# Recognizing a carboxymuconolactone decarboxylase-like domain with a minibinder

A surface that mixes oily side chains with polar groups poses a double problem: a binder must cover the former closely while replacing the water it strips from the latter. Here that surface belonged to a carboxymuconolactone decarboxylase-like domain-containing protein from the OSLEUM clade, and the binder was a helical miniprotein of 65 residues.

Target: MSHRFPALPLDDSSPLGMTFEAEVKKHHGDNPNFKYKDDNGAPIGPFAVLSYTPDIFQPFMALGDAILNQPGIGPRARELAILAVMSVYNVPFVLYAHRRIAMRLGLSEEQVSSARKGTTPAGITDEEAVIYRTALALARTRGPLDEQCWQEAERALGREKAARLAHVVGVYLYSSTLLNLGAIPAPED

Starting binder: MLTPEQKQARNERLIVQDAFFVDFAMPAANDPGTPLGRFVRAFLRAVDTNEDDAWREHLRARRAL

Predicted starting complex, target first:
Amino acid sequence: MSHRFPALPLDDSSPLGMTFEAEVKKHHGDNPNFKYKDDNGAPIGPFAVLSYTPDIFQPFMALGDAILNQPGIGPRARELAILAVMSVYNVPFVLYAHRRIAMRLGLSEEQVSSARKGTTPAGITDEEAVIYRTALALARTRGPLDEQCWQEAERALGREKAARLAHVVGVYLYSSTLLNLGAIPAPED
Amino acid sequence: MLTPEQKQARNERLIVQDAFFVDFAMPAANDPGTPLGRFVRAFLRAVDTNEDDAWREHLRARRAL
Repeated sequence: MSHRFPALPLDDSSPLGMTFEAEVKKHHGDNPNFKYKDDNGAPIGPFAVLSYTPDIFQPFMALGDAILNQPGIGPRARELAILAVMSVYNVPFVLYAHRRIAMRLGLSEEQVSSARKGTTPAGITDEEAVIYRTALALARTRGPLDEQCWQEAERALGREKAARLAHVVGVYLYSSTLLNLGAIPAPED
Repeated sequence: MLTPEQKQARNERLIVQDAFFVDFAMPAANDPGTPLGRFVRAFLRAVDTNEDDAWREHLRARRAL
């Protein structure tokens, strides 16, 4: 299978790649770490789509870091929101990692299975259920969020936490667009 | 030495901090001989097993980036 975004030379086109290349030379010599090949030997990069827009790459990663380190959304609730987005956009890389992360954070296999299929999991807290439903509605909507859904979110979460949740959903919608454009498969076990 | 509660809190912070980067670095998992590949593989193993040695290996791989 050919890759849509072949790896770029790291020292010429990517600030992150240039940073990693410098660290590799310091510790490992001239063997660059950023070339990567698929099952057919075609090169792919670990940041394939983002490496083609290096001016956007650093601000995007900084935004993602700020969102995922924000207060107010607990780690389990964040994973539920991510699985809600994945039930709509099905990003193989994100599902591979976040199924595992969700279970490490205490969600059962059945809860993860429900969440990734668009079904509110049983046995989560009331707040977590509102977070999941709100995230799912945000991932699906083509216009303003439905009024009943907004009122449920505002009553249970308040405006600040609802806005914080929207940032989590938004960064994973953004990520889904990039990763699905690149059609990058999950790693094989 | 960290208590079990301190280890749990540290491990959860590492998940929070590293998960977004791992989402984009997953292709490196197929080249575990590189620092980035080792980092991604160590993260996934630590999450899967929650073993102390796996989290130590992840911290080591993290520092090597």

All structures and binding effects described here, however plausible, were computed rather than measured. Each mutant was built from and compared with the reference, the best design up to that point. Mutated residues always belong to the binder, and the residues they contact belong to the target.

## 1. Positions 12, 19 and 29

Glu12→Met and Ala19→Gly altered the first helix, where the old residues lay against Leu105 and grazed His98 and Ile101, respectively. Ala29→Ser changed a loop contact with Pro187. The mutant underperformed in silico and had no reliable pose. Glycine's flexibility may have loosened the helix.

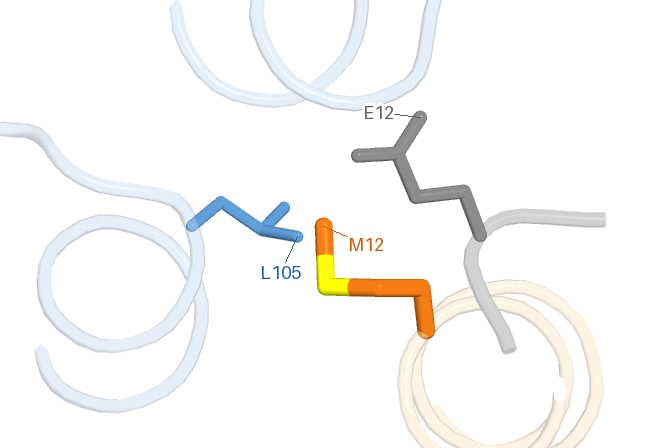
Glu12→Met beside target Leu105, with the old side chain gray, the new one orange and target residues blue. Throughout, dashed lines are the polar contacts of just the one model drawn; the text goes by what most predictions agree on, which may be fewer bonds.

## 2. Positions 23, 25, 49 and 65

Asp23→Glu lengthened an acid hydrogen-bonded to His98 and Tyr172. It came with Ala25→Leu against Phe47, Thr49→Ile at the edge of Arg104, and Leu65→Tyr, which lacked a steady partner. The calculation disfavored the set and left its placement uncertain. The longer acid may have overshot its partners.

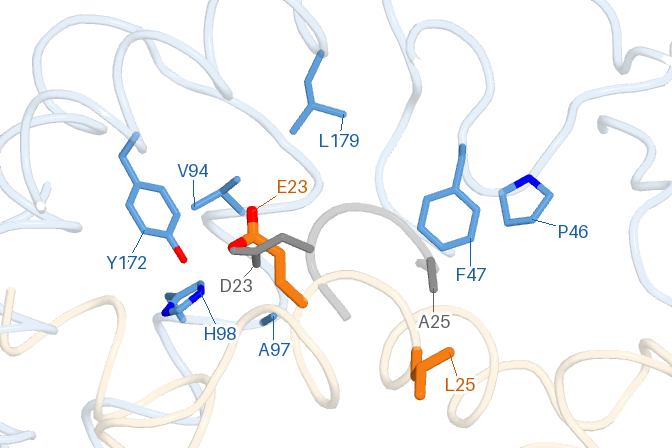
Asp23→Glu and Ala25→Leu overlaid on the reference pose, near target Phe47, His98 and Tyr172.

## 3. Positions 26, 38 and 49

Met26→Phe replaced a loop residue resting on Phe93, Tyr96, Ala97 and Pro187. Arg38→Lys and Thr49→Val changed second-helix residues with little or no target contact. The result was a predicted loss, without a dependable pose. A rigid phenyl ring perhaps could not follow the surface as methionine had.

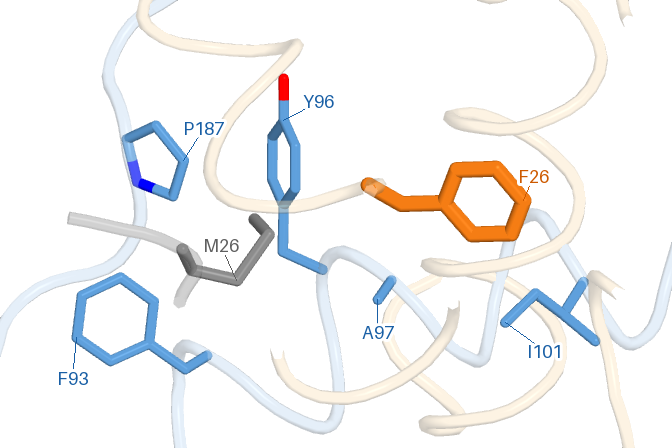
Met26→Phe overlaid on the reference pose, near target Phe93, Tyr96 and Pro187.

## 4. Positions 21, 26 and 44

Phe21→Ile removed a first-helix ring from Phe47, Met26→Tyr revisited the loop contact around Phe93, and Leu44→Phe enlarged a second-helix residue on Tyr96 and Ala97. This mutant outperformed the reference in silico by a wide margin and replaced it, carrying all three mutations forward.

The pose shifted. Tyr26 lay against Ile184 and Pro185, Phe44 kept leucine's partners and reached Arg100, and Ile21 only brushed Phe47 and Met61. Binder Phe24 gained a backbone hydrogen bond with target Ala48, while binder Val47 left target Ile101. The new rings may have seated the binder better, although no mutation could be credited alone.

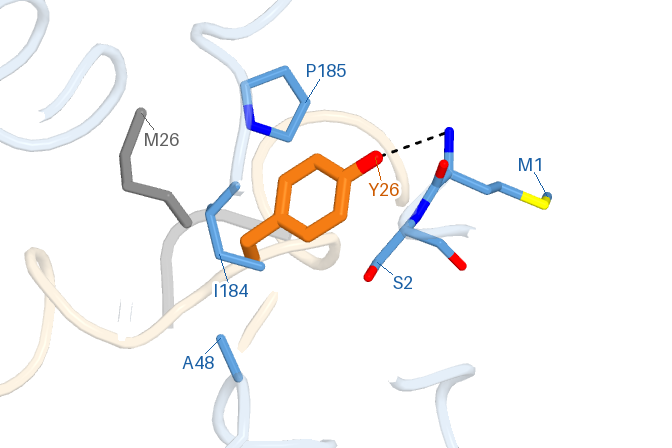
Met26→Tyr near target Ser2, Ala48, Ile184 and Pro185, with the old binder overlaid on the new pose.

## 5. Positions 12, 26 and 43

Glu12→Met, beside Leu105, was combined with Tyr26→Arg on Ile184 and Pro185 and Phe43→Leu on Ile101. A large predicted loss followed, and no pose was convincing. Giving up two rings and bringing charge onto a nonpolar patch probably both carried a cost.

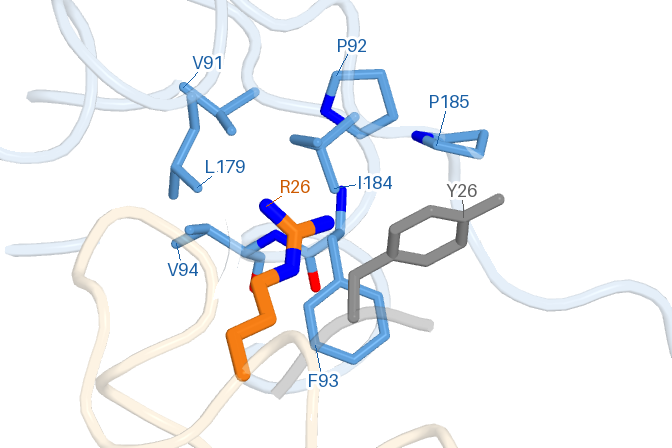
Tyr26→Arg overlaid on the reference pose, near target Phe93, Ile184 and Pro185.

## 6. Positions 24, 26 and 36

Phe24→Val shortened a first-helix residue nestled among Leu50, Phe60, Ser175, Leu178 and Leu179. Tyr26→Val took the ring off Ile184 and Pro185, and Leu36→Thr altered the second helix against Gly45 and Phe47. The mutant was expected to be a much weaker binder and could not be placed reliably. The smaller side chains likely left hydrophobic surface uncovered.

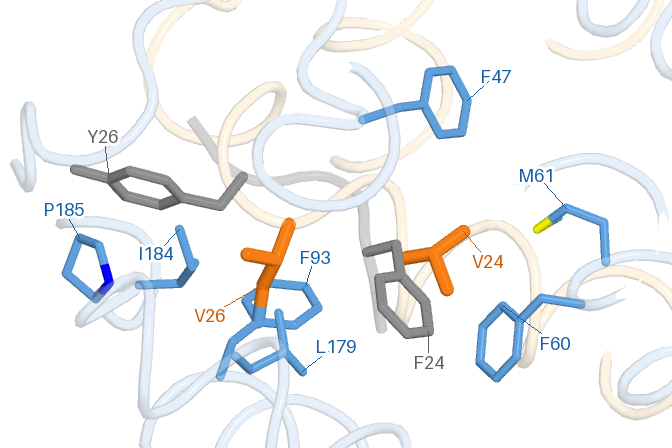
Phe24→Val and Tyr26→Val near target Phe60, Leu179 and Ile184.

## 7. Positions 15, 17 and 25

Ile15→Val trimmed a first-helix contact with Ile101, Arg104 and Leu105. Gln17→Thr and Ala25→Val changed residues that skimmed Asn69 and Phe93, respectively. The calculation strongly disfavored the mutant, yielding no trustworthy pose. Valine may have been too short at 15, and threonine supports helices less well than glutamine.

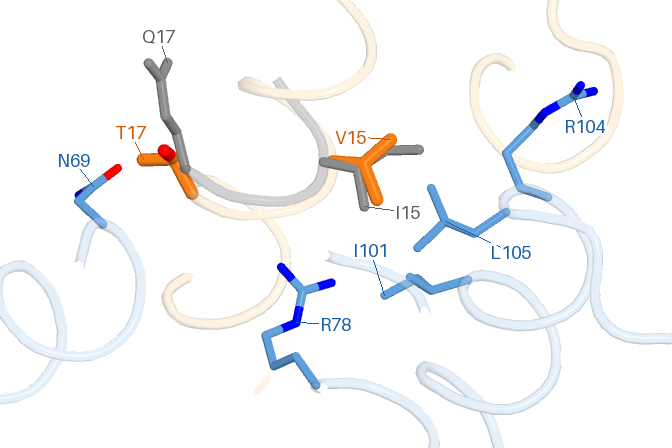
Ile15→Val and Gln17→Thr near target Asn69, Ile101 and Leu105.

## 8. Positions 17, 28, 64 and 65

Gln17→Lys and, in the third helix, Ala64→Arg changed residues in faint contact with Asn69 and Asp38, respectively. Ala28→Ser added a hydroxyl to a loop position with no steady partner. Leu65→Met replaced the terminal residue, which now rested on Ile44 and made a backbone hydrogen bond to Lys35. Together they gave a predicted gain, and all four entered the new reference.

Ser28 hydrogen-bonded to the backbone of Pro46, and Met65 kept Ile44 but lost the Lys35 bond. Lys17 and Arg64 only grazed Asp65 and Asp38, respectively, though the charges were complementary. Binder Asn30 also gained a hydrogen bond to the backbone of target Glu188. Better anchoring of the loop was a plausible explanation, but none of the mutations was isolated.

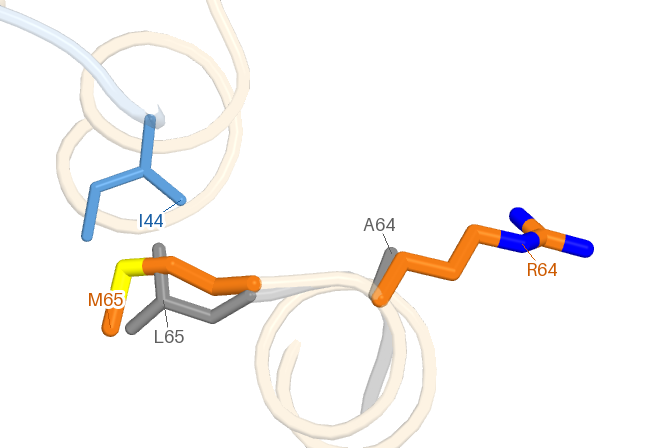
Leu65→Met and Ala64→Arg, shown with target Ile44.

## 9. Positions 12, 26, 29 and 48

Tyr26→Ser shrank a residue that now touched Ala48, Phe93, Ile184 and Pro185 and hydrogen-bonded to the backbone of Ser2. Asp48→Trp removed a salt bridge to Arg100, while Glu12→Trp added bulk at Leu105, as did Ala29→Val at Phe93 and Pro187. The combination was predicted to be very harmful, and its pose was unresolved. Serine retained a hydroxyl but presumably lacked tyrosine's reach and packing surface.

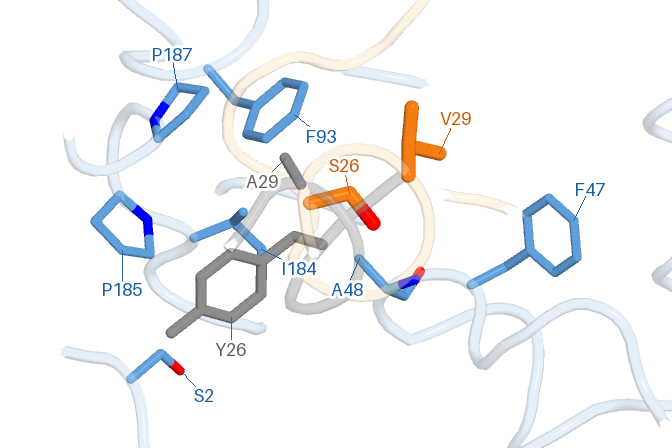
Tyr26→Ser and Ala29→Val overlaid on the reference pose, near target Ser2, Phe93 and Pro187.

## 10. Positions 23, 30 and 65

Asp23→Ile removed the hydrogen-bond partner of His98 and Tyr172, Asn30→Arg replaced that of Glu188, and Met65→Tyr put a ring at the Ile44 contact. The mutant badly underperformed in silico, with no credible pose. Isoleucine cannot hydrogen-bond through its side chain, so it may have left the target's histidine and tyrosine unsatisfied.

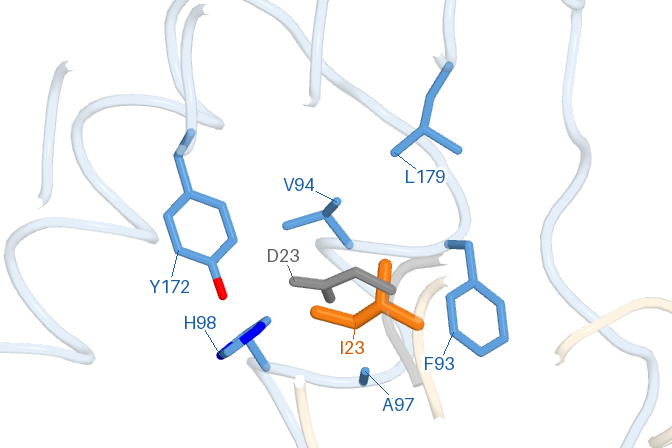
Asp23→Ile near target Val94, His98 and Tyr172.

## 11. Positions 29, 34 and 64

Ala29→Gly deleted a methyl group lying on Phe93 and Pro187. Thr34→Val, in the loop, and Arg64→Met changed marginal contacts with Ile44 and Asp38, respectively. The predicted loss was large and the binding geometry uncertain. Alanine may have offered just the right size and polarity, since mutants containing serine or valine there had also lost ground.

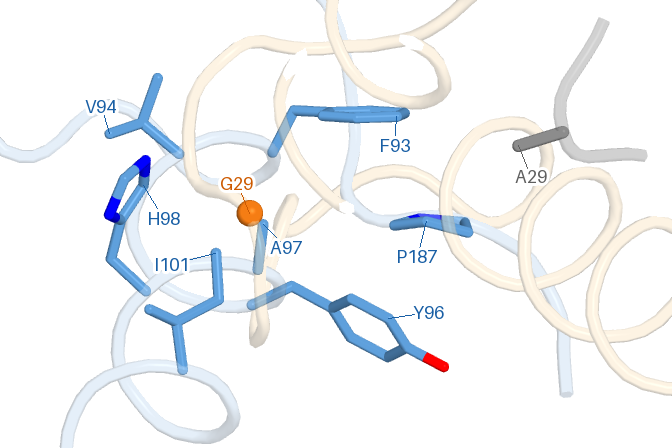
Ala29→Gly overlaid on the reference pose, near target Phe93 and Pro187.

## 12. Positions 12, 15, 26 and 47

Glu12→Leu and Ile15→Phe altered neighbors of Leu105, Val47→Thr added polarity against Arg100 and Arg104, and Tyr26→Asn removed the ring from Phe93 and Ile184. This mutant was heavily disfavored by the calculation and found no secure pose. Asparagine probably covered too little surface, and phenylalanine may have crowded the space that isoleucine filled.

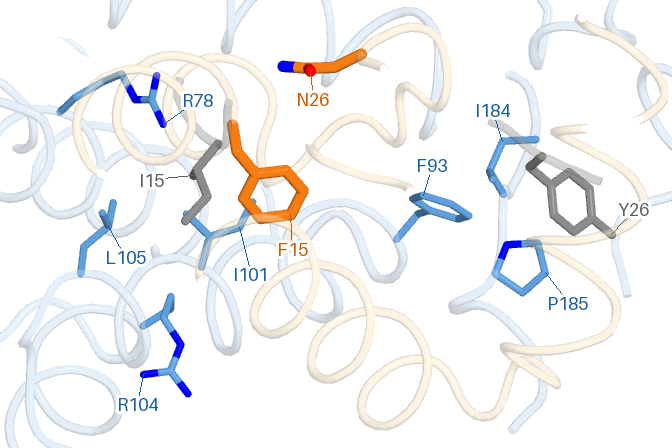
Tyr26→Asn and Ile15→Phe overlaid on the reference pose, near target Phe93, Ile101, Leu105 and Ile184.

## 13. Positions 17, 24, 36 and 43

Phe24→Tyr added a hydroxyl in the pocket around Phe60 and Leu179. Alongside it came Lys17→Ala near Asp65, Leu36→Tyr against Ile44, Gly45 and Phe47, and Phe43→Met on Ile101. A far weaker binder was expected, and the modelled placement was unreliable. The largely oily pocket may have had no room for a hydroxyl.

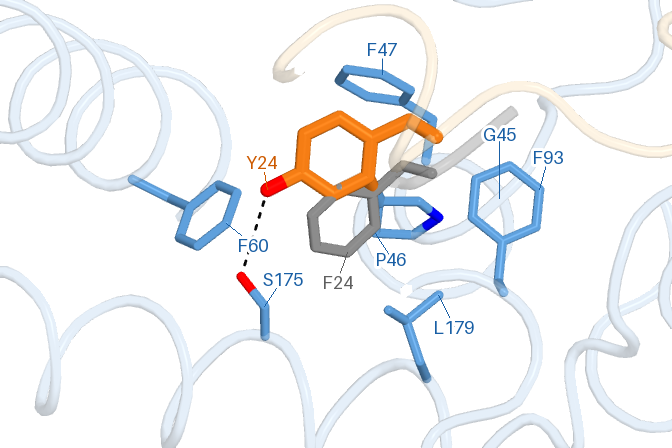
Phe24→Tyr near target Phe47, Phe60, Ser175 and Leu179.

## 14. Positions 16, 30, 47 and 50

Val16→Ala reduced a first-helix contact with Pro75, and Asn30→Glu put an acid by Glu188. Val47→Thr and the loop mutation Asn50→Asp changed residues lying against Arg104. The set was predicted to be severely harmful and gave no clear pose. Repulsion from Glu188 and poorer nonpolar packing might have outweighed any attraction to the arginine.

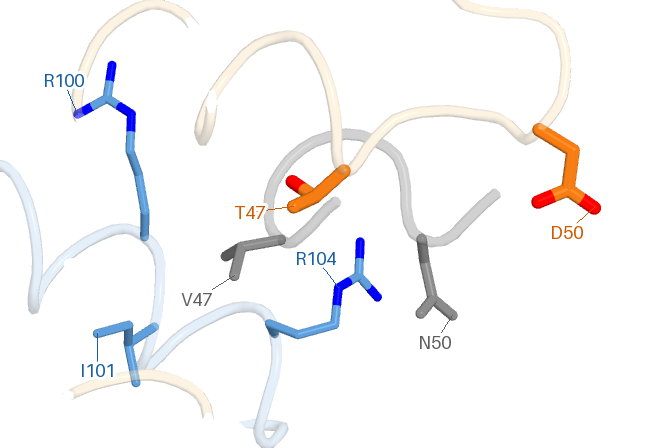
Val47→Thr and Asn50→Asp overlaid on the reference pose, near target Arg100, Ile101 and Arg104.

## 15. Positions 17, 21, 27 and 65

Lys17→Gln near Asp65, Ile21→Phe on Phe47 and Met65→Leu on Ile44 restored starting residues, while Pro27→Gly changed a loop residue resting on Ala7 and Pro46. The mutant underperformed greatly in silico.

Phe21 kept Phe47 and added His27, and Leu65 moved to His28 and Phe34. Gly27 held no steady contact, and the binder lost its hydrogen bonds from Phe24 to target Ala48 and from Tyr26 to target Ser2. Without proline's rigidity, the loop may have slackened.

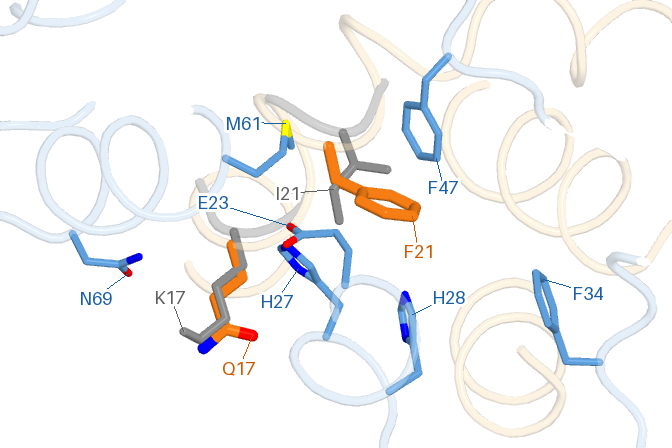
Ile21→Phe and Lys17→Gln near target His27, Phe47 and Asn69.

## 16. Positions 4, 21 and 65

Pro4→Ala changed a first-helix residue with no steady target contact, Ile21→Leu moved a side-chain branch next to Phe47, and Met65→Leu altered the Ile44 contact. These modest changes produced a large predicted loss.

Leu21 touched Phe47 and Met61, and Leu65 kept Ile44. Elsewhere, binder Phe24, Ala29 and Asn30 lost their respective links to target Phe47, Pro187 and the Glu188 backbone. A subtle reseating was possible, but the contacts did not fully explain so large an effect.

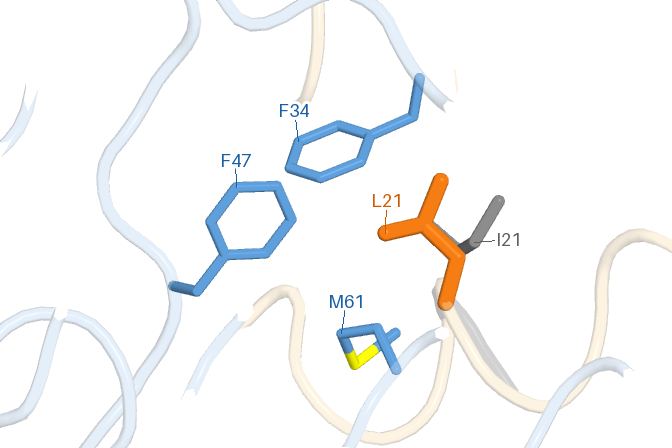
Ile21→Leu near target Phe34, Phe47 and Met61.

## The resulting design

Mutant 8 was the best overall. It far outperformed the starting binder in silico, with a confidently modelled interface, and carried Gln17→Lys, Phe21→Ile, Met26→Tyr, Ala28→Ser, Leu44→Phe, Ala64→Arg and Leu65→Met.

Final binder: MLTPEQKQARNERLIVKDAFIVDFAYPSANDPGTPLGRFVRAFFRAVDTNEDDAWREHLRARRRM

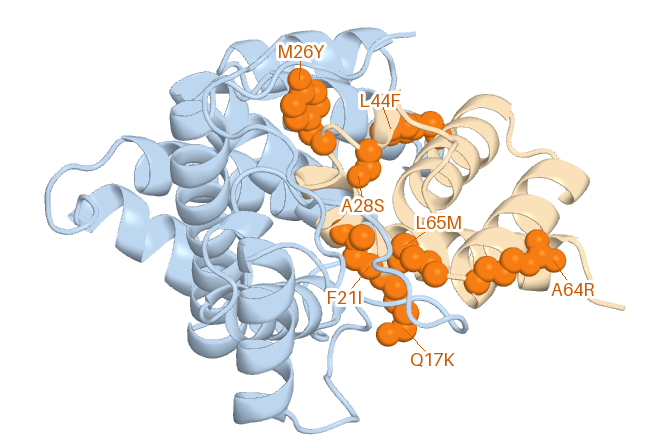
The final complex, with the target pale blue, the binder pale orange and side chains that differ from the start as orange spheres.

## What the predictions favored

Because mutations always came in groups, preferences at single positions remained inferences. The predictions favored a hydrophobic center, with binder Phe20 (never varied) and Phe24 covering the target surface around Phe60, and Ile21 on target Phe47. Beside it, the short acid Asp23 satisfied target His98 and Tyr172.

In the binder's loop, they favored Tyr26, whose ring covered target Phe93, Ile184 and Pro185 and whose hydroxyl could reach the Ser2 backbone. Rigid Pro27 and small Ala29 supplied close packing, while neutral, polar Ser28 and Asn30 bonded to the target backbone.

At the flanks, binder Ile15, Phe43, Phe44 and Val47 offered nonpolar surface to the target helix running from Tyr96 to Leu105, and binder Asp48 paired with target Arg100. Binder Leu36 and Met65 covered target Ile44.

The calculation disfavored mutants that shrank the aromatic anchors, added a hydroxyl at 24, lengthened or removed the acid at 23, put charge at 26 or 30, or introduced glycine at the interface. Even a conservative set that included leucine at 21 and 65 was expected to weaken binding greatly, suggesting that shape mattered as much as chemical class.